The target is a sigma-70 family RNA polymerase sigma factor from Lactobacillus.

Target sequence: MEINQQAFLQAWENQKLVRGALKYAHVRQDYTNYEDFLQEGIITYAHMLTQNQTLPREELDRNSFRKIIWRTTDLLRKEQHLCERERELTDLQIVEDNHNWDNYLALEAELPYLSDIEQKLFLKHLIEREPIQQLSRQIGVSRGQLQRIKSQLLNRLQEVLER

Starting binder sequence: SELRRIAEELKERGFTRAGELFELAARVDDPSITRAQVLAVINQMSSEDLIAFARKMKYGRKPVTELLRRN

Folding the sequences together gives this model.
């Protein structure tokens, strides 16, 4: 991970962006570990600023906001130690284990070629971690059908990451 | 103080410039410390120094922010 001094100062001066991303990820300001999430968010933002100096600032901040949400959600999951939700570890490892921003961008570029259901599965279930049962109710597709579509989607996404 | 202890720990681990930034933070009540002095330390920090500092930032965020707001 590479961070330069200018990017560090810029991230330090714009902590509002990081705090907004934490709020979006449901990290309350009174949470015991709030400062730990803020620290990691600032590091993530500084890294984005270091690696993307040629992007228009609005696009860079938008992408940074999204990446901080991703990182924060992963840290929350690891911290909570929630094992009650059944996990298809192999099926979810493409998106969760690495949390590599480059992998996310490659998969996002695939979105226009996916069906509407597949896009919702990717964004709502795989990225935002909405349970399959809740998504099934929202879109009117059975859980069994969504699980089959999810399995096919994960195979396709795995092939994209291997290119 | 706690900030000086953190500064010593970081220097022992090889993060000398990160430790120096915490030493400045420990002196936040000294009005003679300027923004330029703080920036000079930051400008000497490697990527590893910046990350090491940031991961201890809950101890130094408030005083360093105050120092950086000076003229």
């Amino acid at each position: 991970m590479e961070i330069n001094q200018q990017a560090f100062l810029q991230a330090w001066e714009n902590q509002k962006l990081v705090r907004g991303a934490l709020k979006y990820a449901h990290v309350r300001q009174d949470y015991t570990n709030y400062e730990d999430f803020l620290q990691e968010g600032i590091i993530t933002y500084a890294h984005m600023l270091t690696q993307n100096q040629t992007l228009p600032r609005e696009e860079l901040d938008r992408n940074s906001f999204r990446k901080i949400i991703w990182r924060t959600t992963d840290l929350l999951r690891k911290e909570q130690h929630l094992c009650e939700r059944e996990r298809e570890l192999t099926d979810l490892q493409i998106v969760e284990d690495n949390h590599n921003w480059d992998n996310y961008l490659a998969l996002e570029a695939e979105l226009p070629y996916l069906s509407d259901i597949e896009q919702k599965l990717f964004l709502k279930h795989l990225i935002e971690r909405e349970p399959i049962q809740q998504l099934s109710r929202q879109i009117g597709v059975s859980r069994g059908q969504l699980q089959r579509i999810k399995s096919q989607l994960l195979n396709r996404l795995q092939e994209v990451l291997e290119r | 103080s706690e900030l000086r202890r953190i500064a010593e720990e970081l220097k022992e681990r090889g993060f000398t410039r990160a430790g120096e930034l915490f030493e400045l933070a420990a002196r936040v009540d000294d009005p003679s410390i300027t923004r330029a002095q703080v920036l000079a330390v930051i400008n000497q920090m490697s990527s590893e120094d910046l990350i090491a500092f940031a991961r201890k930032m809950k101890y130094g965020r408030k005083p360093v922010t105050e120092l950086l707001r000076r003229n």

All structures and outcomes here are computed predictions, and none has been tested by experiment.

The first step is L50T, in the binder's fourth helix, where leucine rests against target residues I3, N4, Q5 and F8. Predicted binding after L50T is far worse than that of the starting design, which remains the working design. Threonine reaches only the target's I3 and F8, and binder I51 also loses touch with I3. A short, polar side chain probably covers this largely nonpolar patch poorly.

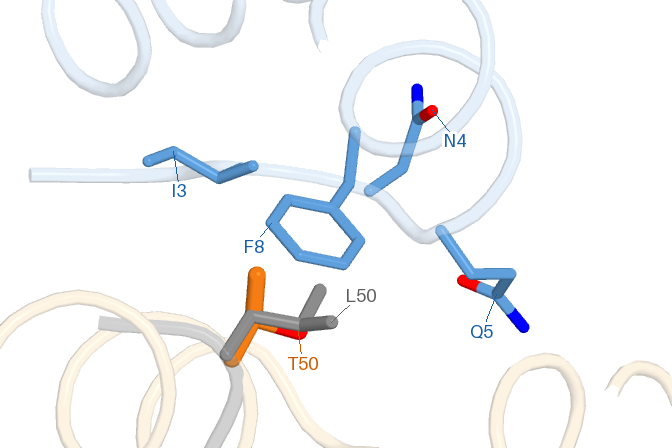
L50T beside target I3, N4, Q5 and F8, with the old side chain in gray, the new one in orange and target residues in blue. Throughout, dashed lines are the polar contacts of just the one model drawn; a bond that most other predictions lack is treated as absent in the text.

The next step combines N43K, V64A and L68Y. Binder N43, in the third helix, hydrogen-bonds through its backbone to target Q5, while V64 and L68, in the fourth, lie against target W12. For this variant, the interface is predicted to bind far worse, and all three replacements are dropped. The binder cannot be placed reliably on the target, so new contacts are unknown and no single replacement can be blamed.

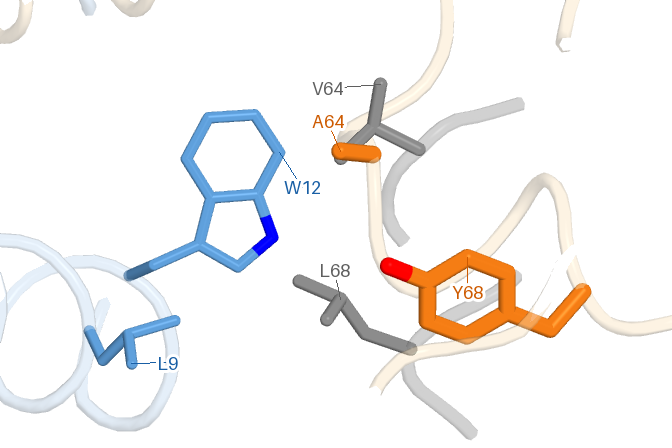
L68Y and V64A near target L9 and W12, with the variant superimposed on the earlier design's pose.

S47W replaces a fourth-helix serine that touches target E2 and hydrogen-bonds to the backbone of target I3. In the model, it appears to impair binding severely, so serine stays. Tryptophan spreads over the target's M1, E2 and I3, but the hydrogen bond is gone. The small hydroxyl likely secures this loop in a way that a bulky ring cannot.

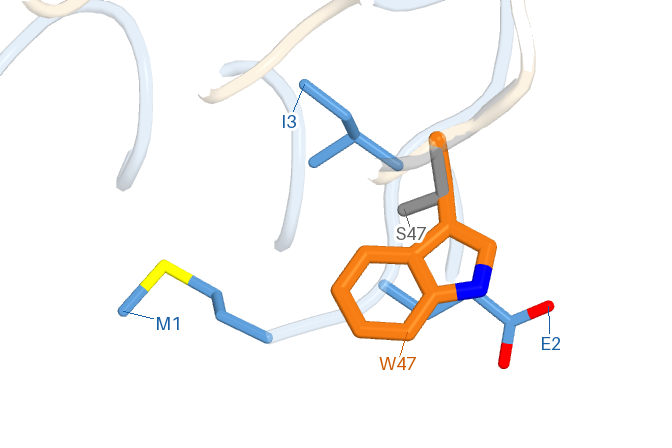
S47W beside target M1, E2 and I3.

M57F changes a fourth-helix methionine nestled among target W12, Q39 and I42. It greatly weakens predicted binding and is discarded. Phenylalanine keeps those partners and adds target L38, yet binder K58 loses its salt bridge to target D36 and its backbone hydrogen bond to Q39, and binder R61 leaves W12. The rigid ring may displace its neighbors where flexible methionine adapts to them.

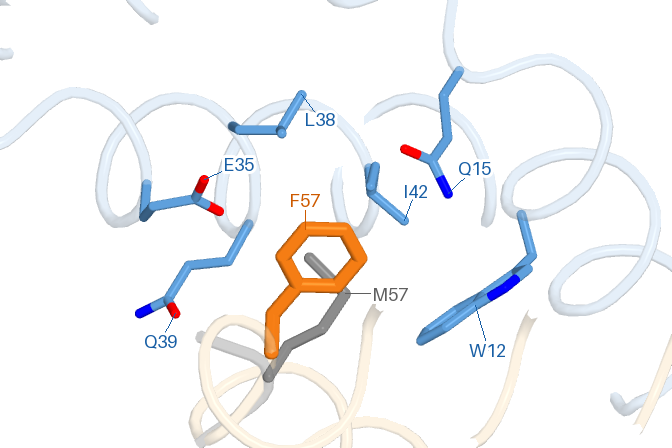
M57F among target W12, L38, Q39 and I42.

I42R, R55K and M57A are then made together. Binder I42, in the third helix, touches target L9. R55, in the fourth, forms a salt bridge with target E40, leans on I43 and bonds through its backbone to Q39, while M57 meets target W12, Q39 and I42. The combination presumably makes the binder far inferior in predicted binding, and the working design stands. No dependable pose emerges. Placing a charge beside a leucine and stripping away the methionine's packing are both plausible costs, but they cannot be separated.

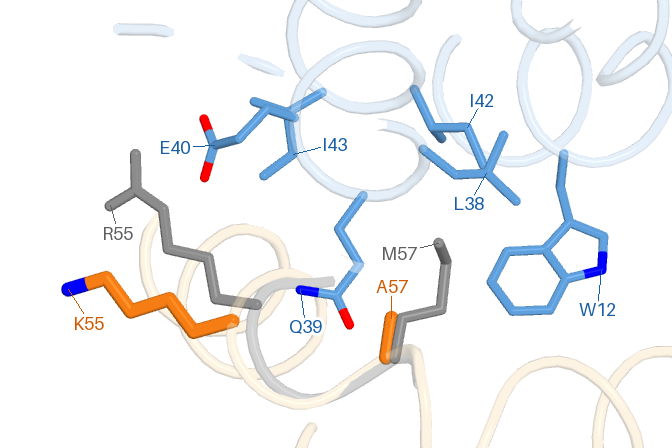
R55K and M57A near target W12, Q39, E40, I42 and I43, with the variant overlaid on the earlier design's pose.

Another step joins I42V, I51L and A54E, whose original residues touch target L9, I3 and I43, respectively. Swapped into the working design, they sharply impair predicted binding and are set aside. Each reaches further across the target: valine adds Q5 and F8, leucine adds M1, and glutamate adds F8. Binder R61 gains target L38 and T65 bonds to target Q15, though R55 leaves target I43. A carboxylate between the target's nonpolar F8 and I43 may outweigh these gains, but A54E is not tested alone.

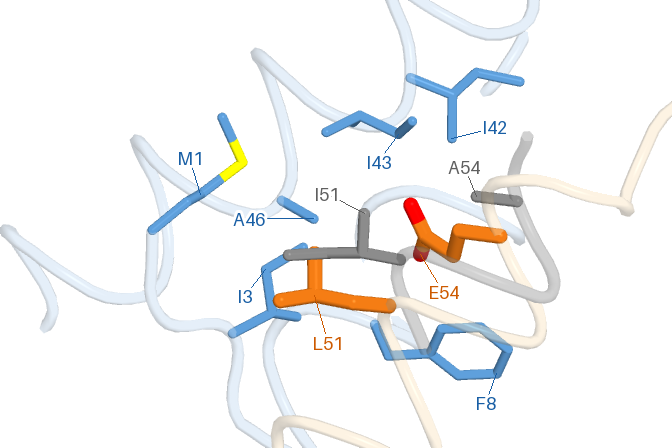
A54E and I51L near target M1, I3, F8 and I43.

T65D alters a fourth-helix threonine that hydrogen-bonds to target W12. Binding after T65D is predicted to be better than that of the working design, and the replacement is carried forward. Aspartate keeps the hydrogen bond and also packs against the tryptophan. Its carboxylate is a good acceptor for an indole NH, which may help it sit closer to the ring.

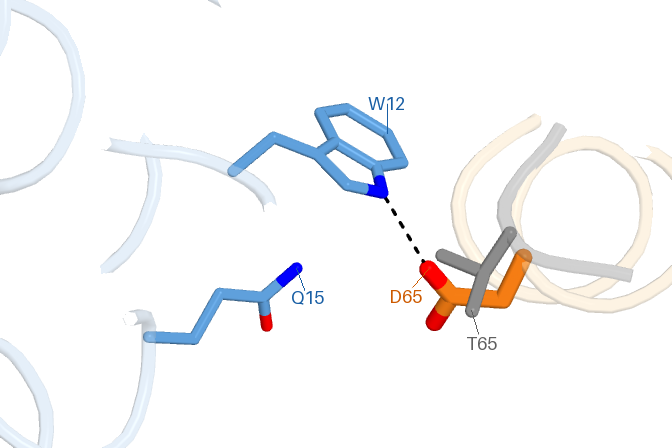
T65D beside target W12 and Q15.

L50V returns to the leucine covering target I3, N4, Q5 and F8. For the L50V variant, the modelled interface binds worse, and leucine is retained. Valine misses target N4. Binder N43 and M57 pick up contacts, but M45 loses its backbone bond to target Q5, I51 leaves I3, and R55 loses its salt bridge to E40. Valine and threonine both seem too short here, and valine's smaller penalty fits a preference for nonpolar surface.

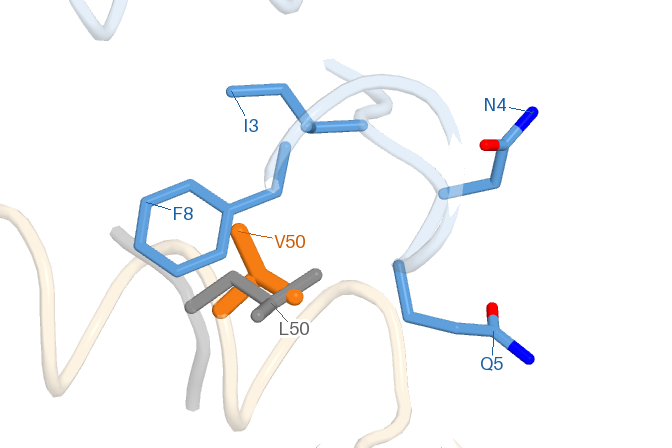
L50V beside target I3, N4, Q5 and F8.

E12R reverses a charge in the binder's first helix, at a position with no lasting target contact. It appears to have essentially no effect on predicted binding and is not kept. Arginine finds no steady partner either, which likely explains the indifference.

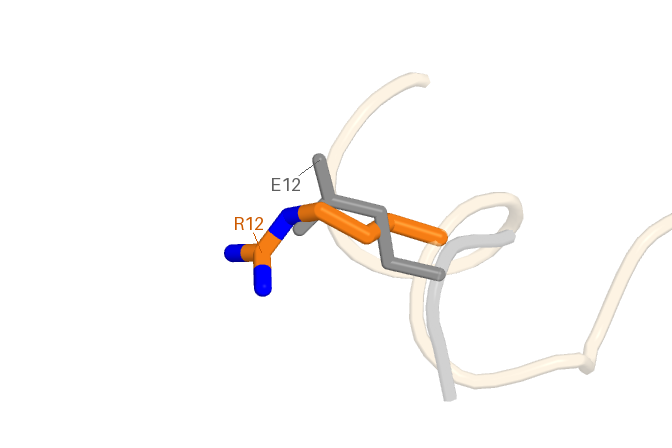
E12R, with no target residue close enough to show.

I51M, R55K and R61F all fall in the fourth helix. I51 touches target I3, and R55 engages target Q39, E40 and I43. R61 rests on target W12 and pairs with E35, although it lies near the like charge of target R19. Together the replacements weaken predicted binding, so none is adopted. Methionine adds target M1 and I43, phenylalanine meets target W12, L38 and I42, and lysine keeps only the backbone bond to Q39. The lost salt bridges to E35 and E40 may be worth more than the added packing, though the individual effects are unresolved.

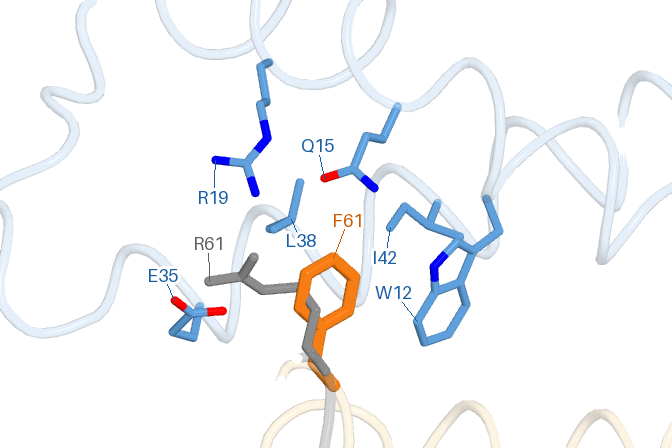
R61F among target W12, R19, E35, L38 and I42.

N43L changes only the asparagine whose backbone bonds to target Q5. In terms of predicted binding, it presumably leaves the binder far inferior to the working design, and asparagine stays. The model settles on no trustworthy pose. Leucine could in principle make the same backbone bond, so the known contact does not explain the loss.

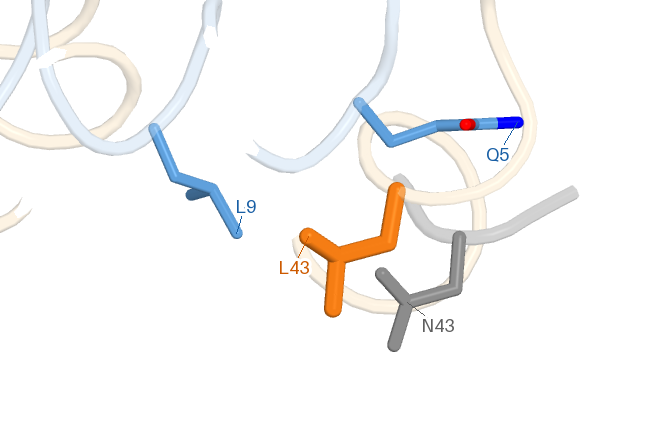
N43L near target Q5 and L9, with the variant superimposed on the earlier design's pose.

I6V shortens a first-helix isoleucine that has no regular contact with the target. Introduced into the working design, it does not appreciably alter predicted binding and is left out. Valine also stays clear of the target, and the binder seems to tolerate the missing carbon.

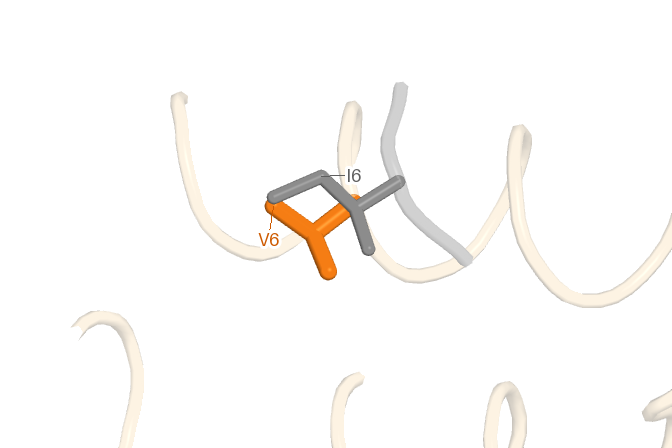
I6V, with no target residue near enough to be drawn.

I42N puts a polar amide in place of the binder isoleucine that touches target L9. Computed binding after I42N is worse than that of the working design, so isoleucine remains. Asparagine still meets L9 and adds a hydrogen bond to the backbone of target Q5. Binder A54 gains target F8, while D65 stops packing against target W12. The new bond probably does not repay the loss of a hydrophobic partner for L9.

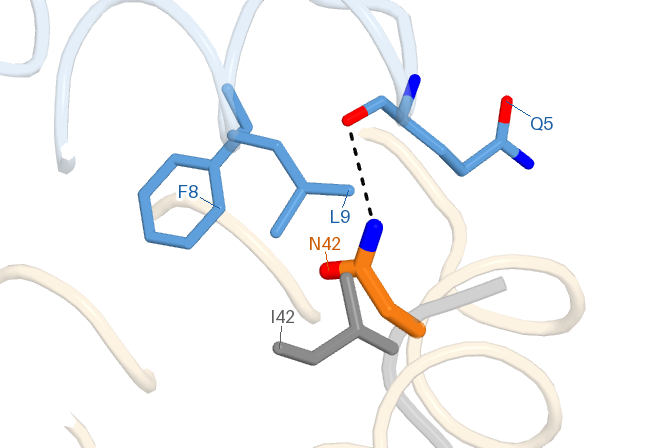
I42N beside target Q5, F8 and L9.

R35K exchanges a third-helix arginine that only grazes target E13. For this variant, the interface is expected to bind about the same, and the working design is unchanged. Lysine keeps the charge but makes no persistent contact, suggesting that the original touch contributes little.

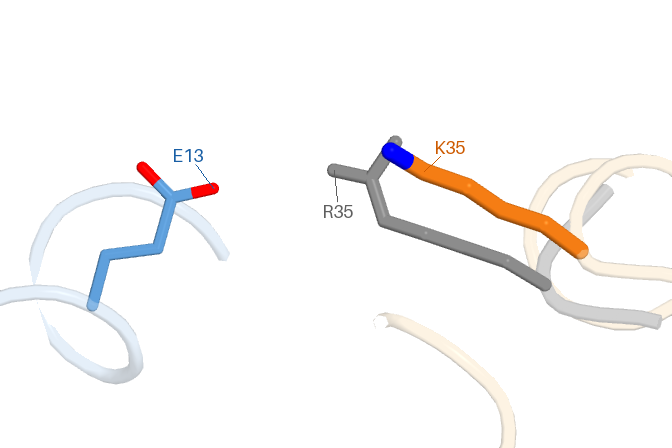
R35K near target E13.

K58R replaces a fourth-helix lysine that lies against target E35 and Q39, forms a salt bridge with D36 and bonds through its backbone to Q39. It appears to improve predicted binding and joins D65 in the working design. Arginine preserves the E35 contact, the salt bridge and the backbone bond, and adds a side-chain hydrogen bond to Q39. Its broad guanidinium group can probably serve the acid and the amide at once.

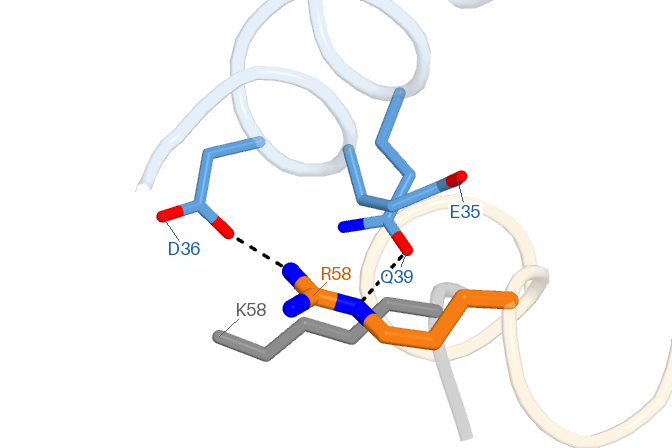
K58R beside target E35, D36 and Q39.

E12R is now tried in the design carrying D65 and R58, where the glutamate still makes no stable target contact. It has no clear effect on computed binding and is again left out. As before, arginine does not engage the target.

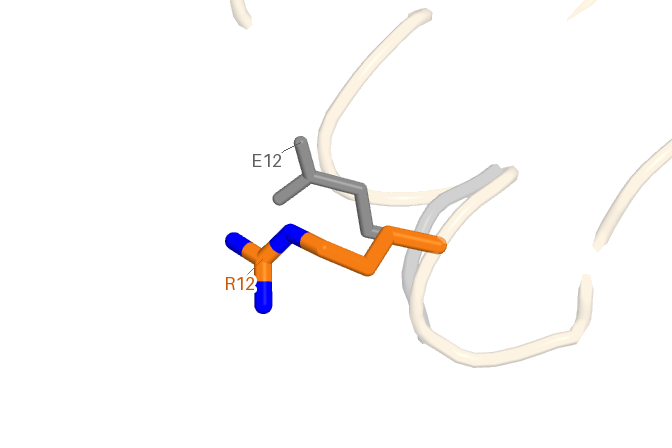
E12R in the updated design, with no target residue within drawing range.

D65T restores the original threonine in place of the aspartate that both bonds to and packs against target W12. This presumably makes the binder inferior in predicted binding, so aspartate is kept. Threonine holds the hydrogen bond but loses the packing, and binder S47 slips off target E2. The result mirrors T65D and supports the idea that closer contact with W12 helps.

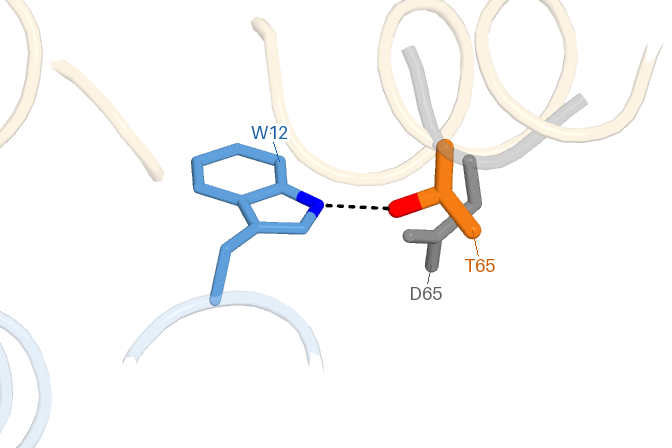
D65T beside target W12.

F53Y adds a hydroxyl to a fourth-helix phenylalanine that sits against target F8 and W12. Swapped into the working design, it severely impairs modelled binding and is rejected. Tyrosine touches the same residues, so the contacts offer no explanation. One possibility is that the hydroxyl is buried without a hydrogen-bonding partner.

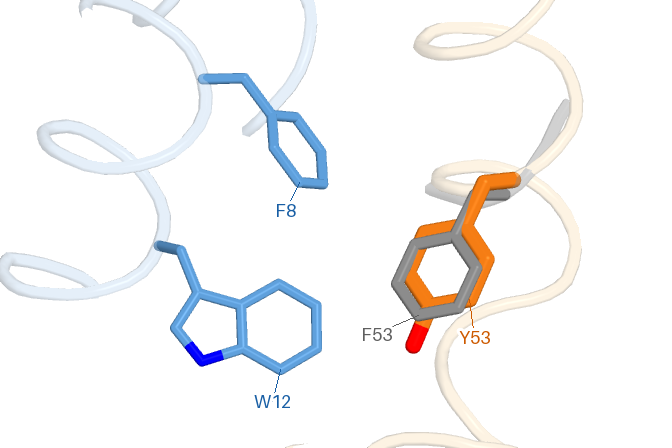
F53Y beside target F8 and W12.

The next step combines A54I, V64M and D65T in the fourth helix. A54 touches only target I43, V64 lies against target W12, and D65 bonds to and packs against that same tryptophan. Predicted binding after these replacements is better than that of the working design, and all three are carried forward.

Isoleucine reaches target F8, Q39, I42 and I43, methionine stays on W12, and threonine only brushes it. Binder I42 gains target F8 and L68 settles against target L9 and W12, while R61 leaves W12. Filling the hydrophobic space around position 54 is a plausible source of the gain, but neither A54I nor V64M is tested alone. Since D65T by itself is unfavorable, the other replacements may offset it or change what position 65 needs.

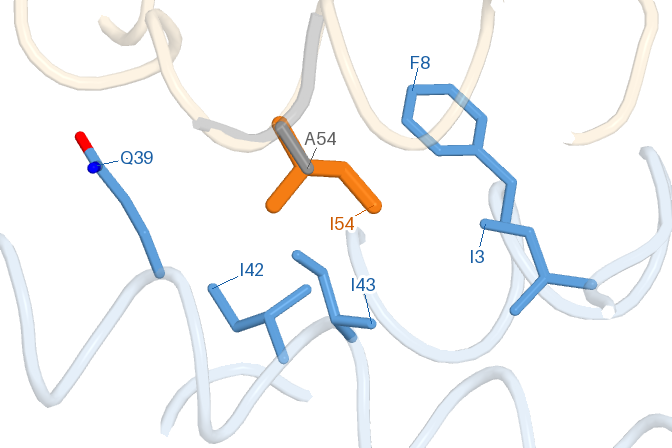
A54I among target F8, Q39, I42 and I43.

This design is the best overall, with a confidently modelled interface and far better predicted binding than the start. It differs from the starting binder by A54I, K58R and V64M, as position 65 has returned to threonine.

Final binder sequence: SELRRIAEELKERGFTRAGELFELAARVDDPSITRAQVLAVINQMSSEDLIAFIRKMRYGRKPMTELLRRN

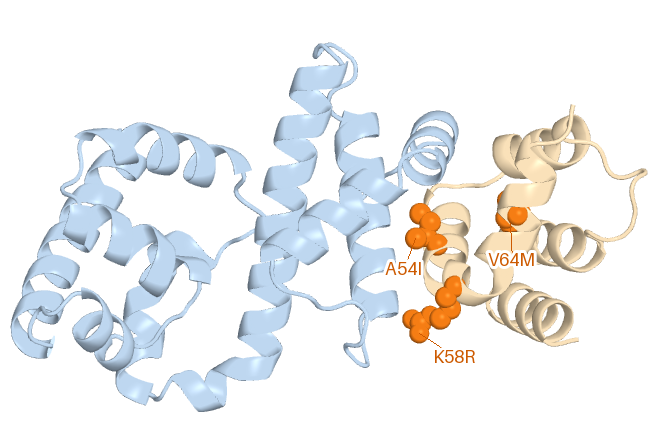
The final complex, with the target in pale blue, the binder in pale orange and side chains that differ from the start as orange spheres.

Against this target, the predictions favor a binder whose fourth helix, supported by the third, covers the hydrophobic surface formed by target I3, F8, L9, W12, I42 and I43. On the binder, that means a nonpolar residue at 42, the reach of leucine at 50, phenylalanine without a hydroxyl at 53 and flexible methionine at 57. Isoleucine at 54 and methionine at 64 are favored as part of a combination. Aspartate at 65 is preferred to threonine when compared directly, although the best design does without it.

Around this core, the predictions favor specific polar partners. Binder S47 holds the backbone of target I3, and binder N43 is best left alone, for reasons that remain unclear. Arginine at 58 engages target D36 and Q39, and arginines at 55 and 61 pair with target E40 and E35, though their value is only inferred from combined replacements. The tested changes at binder positions 6, 12 and 35 make little difference. What the predictions discourage is shortening the side chain at 50, adding polar groups to the hydrophobic core, placing bulky rings at 47 or 57, and giving up salt bridges for extra packing.